# Editing a minibinder against a Prevotella BACON domain-containing protein

The target is a BACON domain-containing protein from Prevotella: MASALLGFASCGDKTDPVGLWDPMEWVADHPGNPTKITAEAKGGTFAVTCTNYSRPWLDSYVTVDGKKVLAVEEGKEWDYRHIKKDWYEIEVKGNTYWLTIEPNTTGKERTLTVYVTAGDIFDTINIVQKKE

The starting binder is: QNFLEELKNLPPNSLDFRLLAQKLILRMMGSKNKKNPEKFAKDIVSYAKNDPKMKEVIKAFIELVKKELKQFPPEYREVVKKTIKELEKLL

Predicted complex (target, then binder):
């Protein structure tokens, strides 16, 4: 039986079930960083595609203006491919995340962090929506 | 990333504990765990060797998963149940 060896860049101990997975890779139809979206105050629909995992999904929460918000209400079934809230909707179709952002009527810039995963690897899609 | 070590630093009744534990639940639903839930359970329990605090964290995690089982997508409930059963056996 082979002995366990020390890992490189230690992400905890070698027995951590996390493993080392390739980072999620992305393309999008907007310029710049695919996972950083600047949305106009009027909102819009955005598509962000994970190119190296075929069926990624959503984590159980988002962060809205720095506060963690549960995607699923207590006692409700977790829909790991769809989150719909007051001003944002995220739907995963295959390997593409579709984000629909409603008009911003708050008078303030607002932010949304969407947590995404392919199981053993996690990433984020970050939206900043302008106030005007 | 070692979610179990991070869980030791969070109150078990906190939102932060629940959200971090849910990332470990997502791993249970991942393709590697579906193929080998016994290995996943063995890896997790290995953190409790000579660590009574980690053993308590893993127990709290098991109870959370059991309480929330019906929230998981139906197609993953069986693999999650199997993984929890293996954890209880080894712990």
């Amino acid at each position: 039986m082979a002995s366990a060896l020390l890992g490189f860049a230690s992400c905890g101990d070698k027995t951590d079930p996390v493993g080392l997975w390739d980072p999620m890779e992305w393309v999008a139809d907007h310029p710049g960083n695919p996972t950083k979206i600047t949305a106009e105050a009027k909102g819009g629909t955005f598509a962000v595609t994970c190119t190296n995992y075929s069926r990624p999904w959503l984590d159980s929460y988002v962060t809205v203006d720095g506060k963690k918000v549960l995607a699923v209400e207590e006692g409700k079934e977790w829909d790991y491919r769809h989150i719909k809230k007051d001003w944002y909707e995220i739907e995963v179709k295959g390997n593409t995340y579709w984000l629909t952002i409603e008009p911003n009527t708050t008078g303030k810039e607002r932010t949304l962090t969407v947590y995404v995963t392919a199981g053993d690897i996690f990433d984020t899609i970050n939206i900043v929506q302008k106030k005007e | 990333q070692n979610f179990l070590e991070e869980l030791k630093n969070l109150p078990p009744n906190s939102l932060d504990f629940r959200l971090l534990a849910q990332k470990l639940i997502l791993r249970m639903m991942g393709s590697k765990n579906k193929k080998n839930p016994e290995k996943f359970a063995k890896d997790i329990v290995s953190y409790a060797k000579n660590d009574p605090k980690m053993k308590e964290v893993i127990k709290a995690f098991i109870e959370l998963v059991k309480k929330e089982l019906k929230q998981f997508p139906p197609e993953y409930r069986e693999v999650v149940k199997k993984t929890i059963k293996e954890l209880e056996k080894l712990l």

All structures and outcomes here are computed rather than measured, so read each effect on binding as a prediction.

1. Is the mutant with N2->H and K67->Q affinity-enhancing, affinity-reducing or neutral? Affinity-reducing, by prediction. Binder N2, in a loop, only grazes target V18, and binder K67, on helix 4, only grazes target E74. Such light contacts do not explain the decline, and the mutant cannot be placed reliably on the target. The starting design remains the template, meaning the best design so far, on which each mutant is built and against which it is judged.

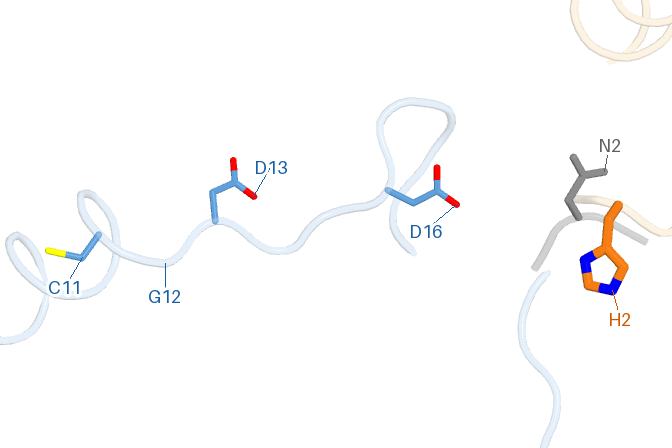
N2->H is shown near target C11, G12, D13 and D16, with the old side chain gray, the new one orange and target residues blue. In every panel, a dashed line is a polar contact in that particular model; some don't hold up in repeat predictions, and the text doesn't count them.

2. Would K23->R with D43->E be a gain or a loss for binding? A large predicted loss. Binder K23, on helix 2, forms a salt bridge with target D59 and lies against target Y61 and F122, while binder D43, on helix 3, just brushes target P17. Arginine keeps the charge, but its broader tip may fit poorly beside those rings. That is an inference, since the mutant's pose is uncertain and both residues change.

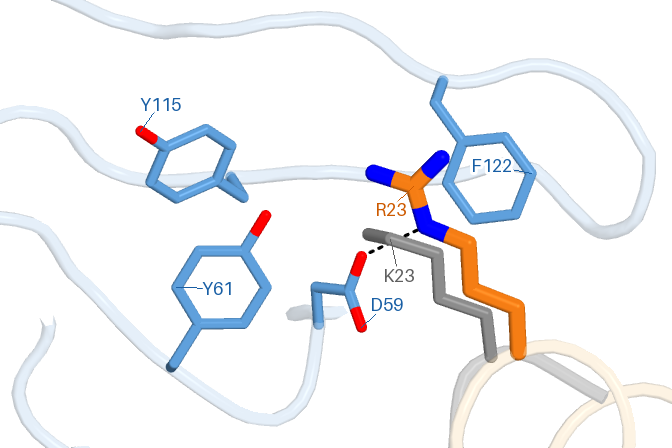
K23->R is shown with target D59, Y61, Y115 and F122.

3. What do L19->I and Y47->F do to binding? They are predicted to impair it. Binder L19, on helix 2, rests against target Y61, K68 and L70. Binder Y47, on helix 3, touches target T15 and P17 and hydrogen-bonds to the backbone of target D16. Isoleucine branches closer to the backbone, and phenylalanine lacks tyrosine's hydroxyl. Either could matter, but no dependable pose emerges.

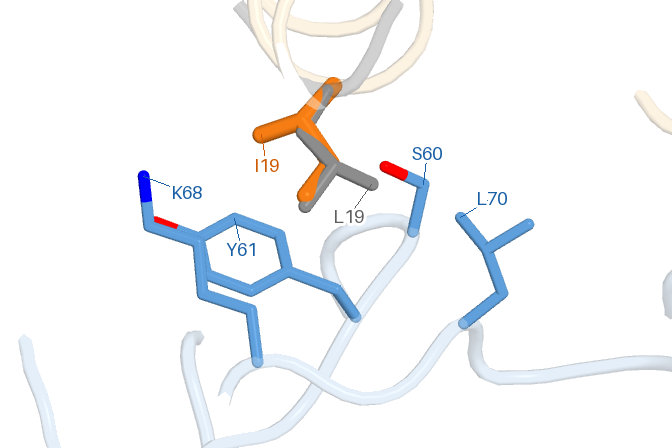
L19->I appears beside target S60, Y61, K68 and L70.

4. Might D16->E with K32->R make this a weaker binder? Yes, a weaker one in the prediction. In the template, binder D16, on helix 2, makes a salt bridge with target K68, and binder K32, in a loop, leans on target W21. Both edits preserve charge, so length or shape may be responsible, although the new contacts are uncertain.

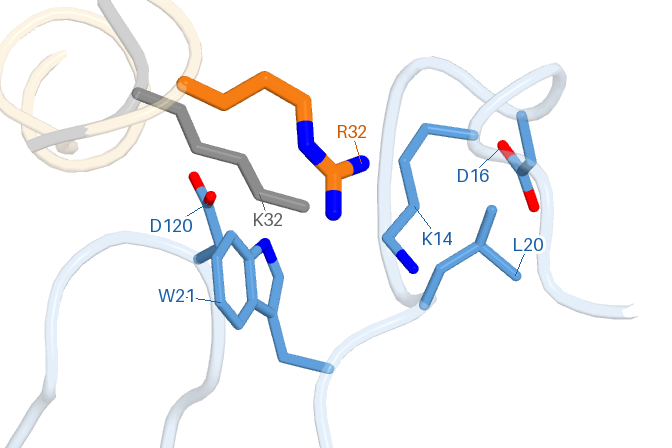
K32->R is drawn with target K14, D16, L20, W21 and D120.

5. Consider L26->N with P73->E. Does the pair raise, lower or preserve binding? It lowers predicted binding sharply. Binder L26, on helix 2, nestles among target W57, D59, W78 and F122, and the binder's loop residue P73 meets target Y80. The mutant has no trustworthy pose. Both edits bring polar groups to largely aromatic surfaces, where shedding water may cost more than it returns.

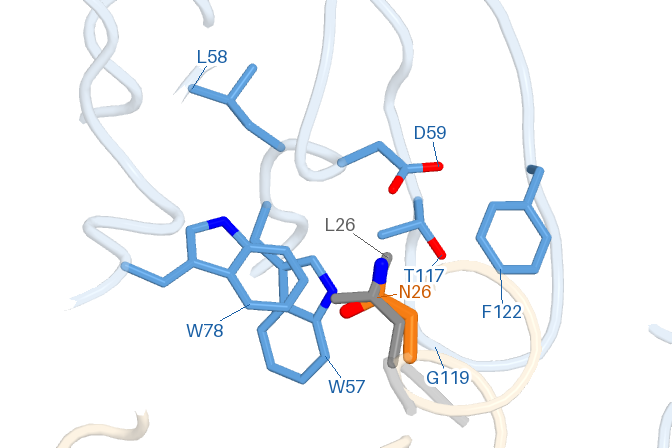
L26->N, overlaid on the template's pose, is shown with target W57, D59, W78 and F122.

6. Do D16->E and F72->Q disrupt association with the target? No, association is predicted to improve. Binder E16 only skims target K68, giving up the salt bridge, while the binder's loop residue Q72 brushes target E77 and W78 as F72 did. Elsewhere, binder N33 gains a hydrogen bond to target D120, binder Q71 gains one to the backbone of target G75, and binder P73 meets target W78, though binder K32 leaves target W21. These indirect changes may explain the gain. Both edits enter the template.

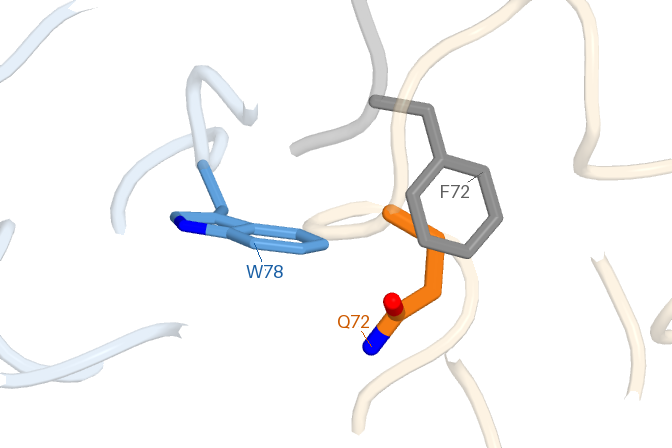
F72->Q appears beside target W78.

7. How would you classify L26->V with F40->L: affinity-enhancing, affinity-reducing or neutral? Strongly affinity-reducing, as computed. Binder L26 now contacts target W57, D59, W78, T117 and F122, and the shorter valine may fail to fill that space. Binder F40, on helix 3, has no lasting target contact but could support the binder's fold. The mutant's placement is unresolved, and either edit could be responsible.

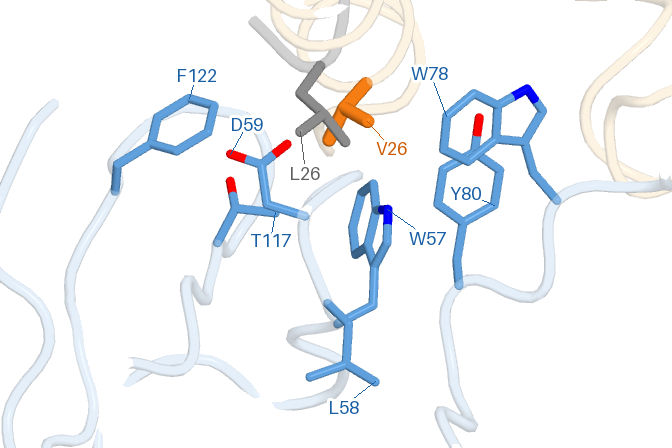
L26->V is shown among target W57, D59, W78, T117 and F122.

8. Would Q1->D with R27->F be a gain or a loss? A large loss of predicted binding. Binder Q1, at the chain's start, makes no persistent target contact. Binder R27, on helix 2, lies against target D120 and hydrogen-bonds to its backbone. A rigid phenyl ring may be hard to accommodate there, though there is no reliable pose to confirm it.

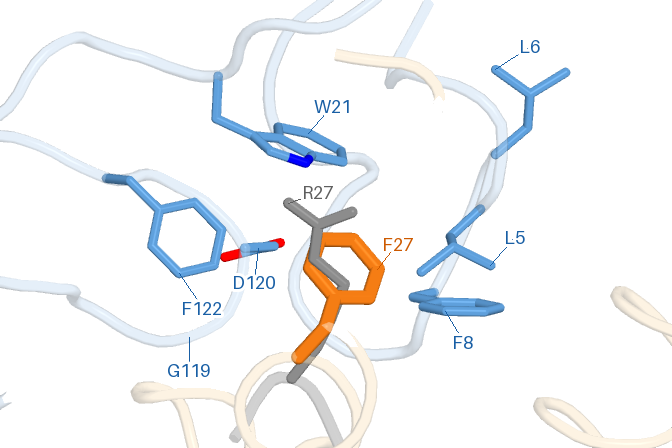
R27->F is drawn with target L5, F8, W21, D120 and F122.

9. What happens to binding with N36->V and F40->M? It is predicted to suffer badly. Neither the binder's loop residue N36 nor its F40 holds a steady contact with the target, and the mutant's pose is uncertain, so contacts offer no explanation. The edits may instead disturb the binder's own shape.

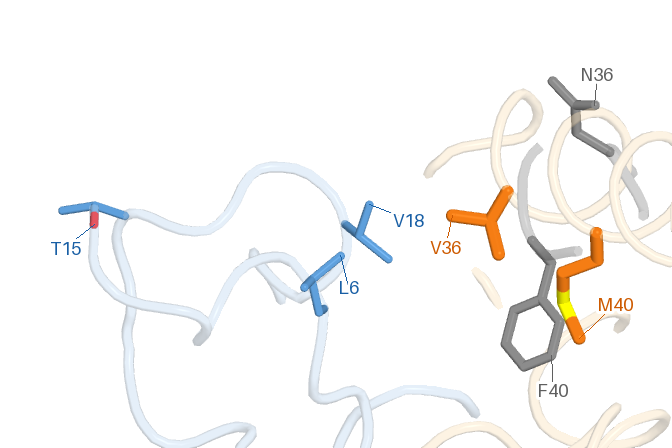
F40->M and N36->V are shown with target L6, T15 and V18.

10. Can you tell whether R18->F with F40->L makes a weaker binder? Yes, it is predicted to be far weaker. Binder R18, on helix 2, lightly touches target L70 and E74, and phenylalanine removes a positive charge near that glutamate. The new contacts cannot be established. Every mutant replacing binder F40 has fared much worse, which suggests a structural role, although each carries a second edit.

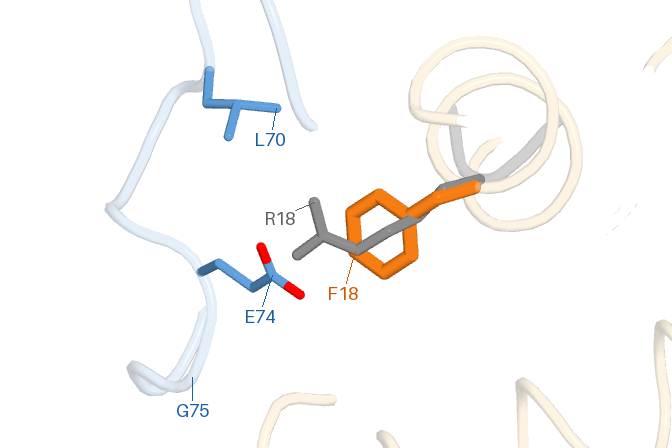
R18->F, overlaid on the template's pose, appears with target L70, E74 and G75.

11. Consider R18->K with P74->Y. Is binding raised, lowered or preserved? Raised, in the prediction. Binder K18 forms a salt bridge with target E74, which arginine only grazed. In the binder's loop, P74 rested on target E77, whereas Y74 hydrogen-bonds to it through the backbone, plausibly because replacing proline frees an amide hydrogen. Binder K32 also regains target W21, while binder P73 leaves target W78. Either edit may help, and both join the template.

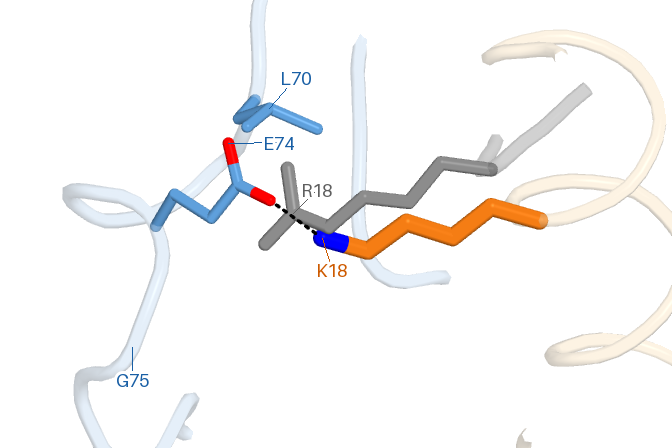
R18->K is shown with target L70, E74 and G75.

12. Do E16->D and R27->M disrupt the binder's association? No, they are predicted to promote it. Binder E16 had no steady target contact, and aspartate restores the salt bridge with target K68. Binder R27 had a salt bridge with target D16, contact with target V18 and a hydrogen bond to the backbone of target D120. Methionine gives these up but stays against target D120 and reaches target F122, whose ring may suit a flexible, nonpolar chain. The pose shifts, and binder N2 and Y47 leave target D16 and P17, respectively. The template takes both edits.

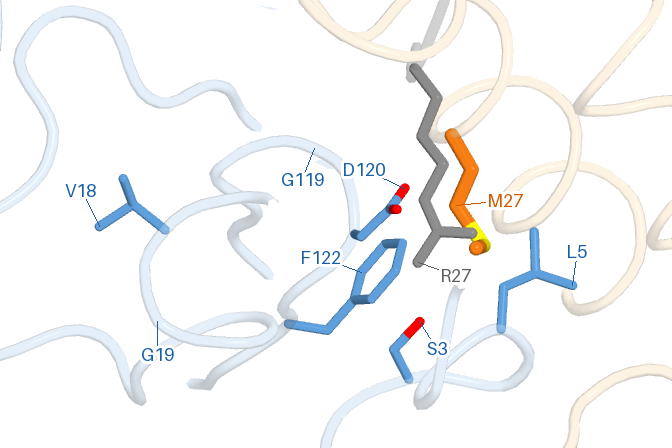
R27->M appears with target L5, V18, D120 and F122.

13. Is L26->E with Y47->W affinity-enhancing, affinity-reducing or neutral? Strongly affinity-reducing, by prediction. Glutamate at binder position 26 would put a negative charge among the target's aromatic rings and beside its acidic D59, probably a costly setting. Binder Y47 now only skims target L5, but bulky tryptophan could also interfere. No credible pose is available to distinguish these ideas.

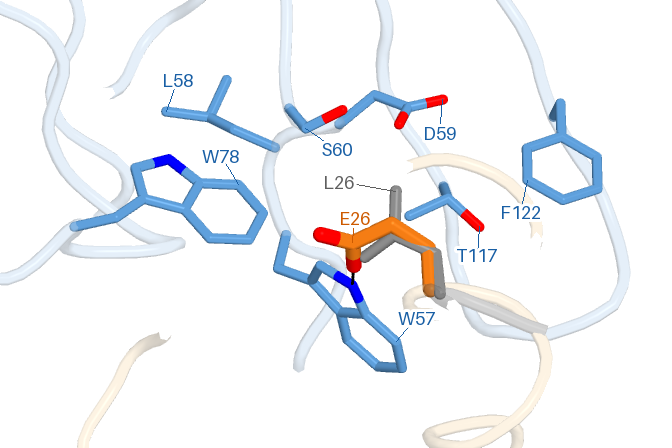
L26->E is drawn among target W57, D59, W78, T117 and F122.

14. Would I44->T with Q72->R bring a gain or a loss for binding? A large predicted loss. On helix 3, binder position 44 loses its faint contact with target L5. Binder R72 brushes target V72, E74, K76 and W78 without gripping them. Nearby, binder Y74 loses its hydrogen bond to target E77, binder E75 loses its own to target Y80, and binder Y76 comes off that ring. The longer arginine may unsettle this loop, though the threonine could contribute.

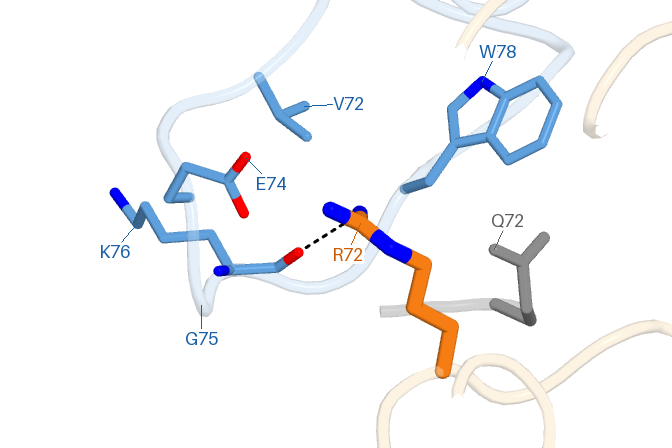
Q72->R is shown with target V72, E74, G75, K76 and W78.

15. What do D16->S and E75->S do to binding? They greatly impair it, as modelled. Binder S16 holds target K68 by a hydrogen bond in place of a salt bridge, and binder S75 loses glutamate's hydrogen bond and packing with target Y80. Binder Q22 and L26 pick up contacts with that tyrosine, but binder L26 parts from target W78, binder Y76 leaves target W57, and binder Y74 loses its bond to target E77. Serine may be too short to anchor these sites.

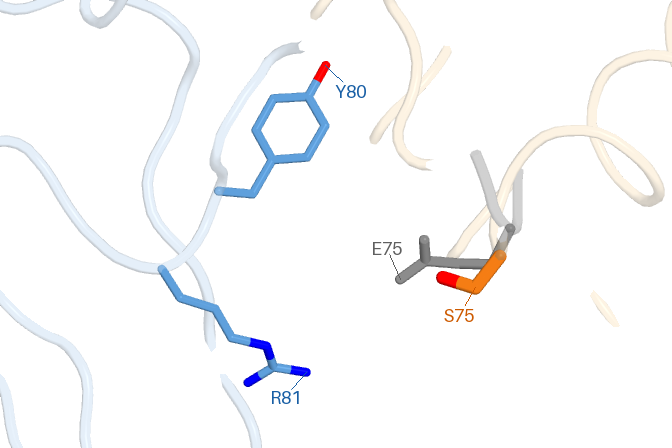
E75->S appears beside target Y80 and R81.

16. Might F3->L with E75->W make the binder weaker? Yes, much weaker by prediction. Binder F3, on helix 1, sits against target F122, and leucine would give up that aromatic pairing. Tryptophan at binder position 75 cannot accept a hydrogen bond from target Y80 as glutamate can. Both explanations are tentative because the mutant's placement is uncertain.

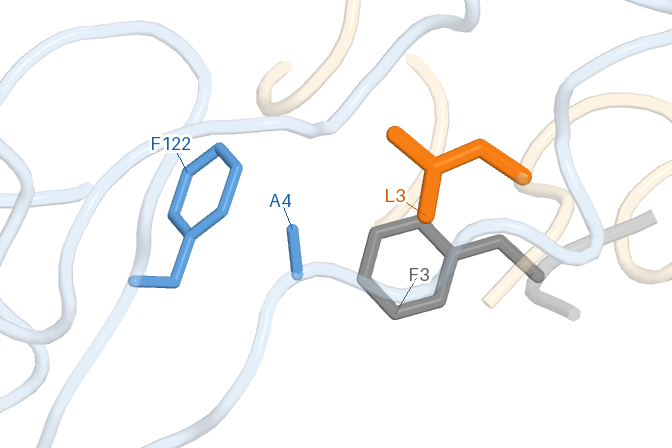
F3->L is drawn with target A4 and F122.

17. Consider L26->I with K39->Y. Does this raise, lower or preserve binding? It roughly preserves predicted binding. The pose shifts, and binder I26 keeps target D59, W78 and F122 while losing W57 and T117. Binder position 39, on helix 3, has no steady target contact before or after. Isoleucine matches leucine in size and is similarly nonpolar, which may be enough here. The template stays unchanged.

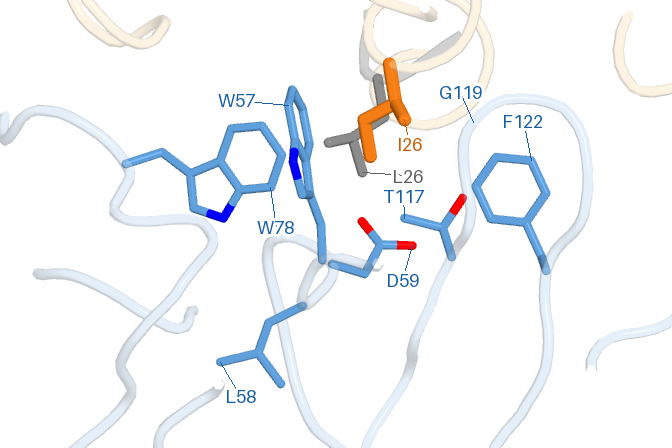
L26->I is shown among target W57, D59, W78, T117 and F122.

18. Do L15->K and L26->A disrupt association? Yes, severely, in the prediction. On helix 2, binder position 15 loses its slight touch on target L70. Binder A26 retains only target F122, probably leaving the aromatic site underfilled. Binder L19 and Q22 gain contacts with target L70 and S60, respectively, but binder M27, Q71 and Y76 lose theirs with target D120, K76 and W57.

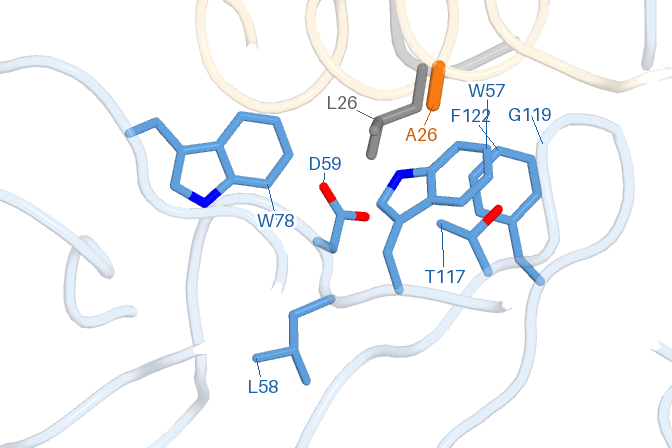
L26->A appears with target W57, D59, W78, T117 and F122.

The best design overall is mutant 12, predicted to bind far better than the start. It carries R18->K, R27->M, F72->Q and P74->Y, with binder position 16 back at aspartate: QNFLEELKNLPPNSLDFKLLAQKLILMMMGSKNKKNPEKFAKDIVSYAKNDPKMKEVIKAFIELVKKELKQQPYEYREVVKKTIKELEKLL

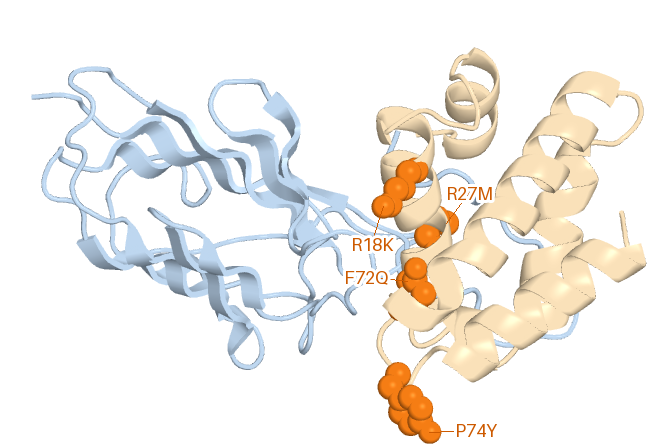
The final complex shows the target in pale blue, the binder in pale orange and side chains that differ from the start as orange spheres.

In this confidently modelled interface, helix 2 supplies the core. The predictions favor a leucine-sized nonpolar side chain at binder position 26, facing target W57, W78 and F122. Around it they favor binder K23 and D16, paired with target D59 and K68, respectively, along with binder L19 against target Y61 and binder F3 and flexible M27 against target F122. Lysine is favored at binder position 18, although its salt bridge is not among the final contacts.

The binder's stretch from Q71 to R77 provides a second grip. Its Q71 pairs backbones with target W78, its P73, E75 and Y76 gather on target Y80, and its Y74 backbone and positive R77 engage target E77. Here the predictions favor glutamine at 72, a backbone free to hydrogen-bond at 74 and a long hydrogen-bond acceptor at 75.

The predictions disfavor mutants with smaller, polar or charged residues at binder position 26, phenylalanine at 18 or 27, arginine at 23 or 72, or replacements for binder E75 or F40, even though F40 makes no steady target contact. Because the edits come in pairs, each single-position preference remains an inference.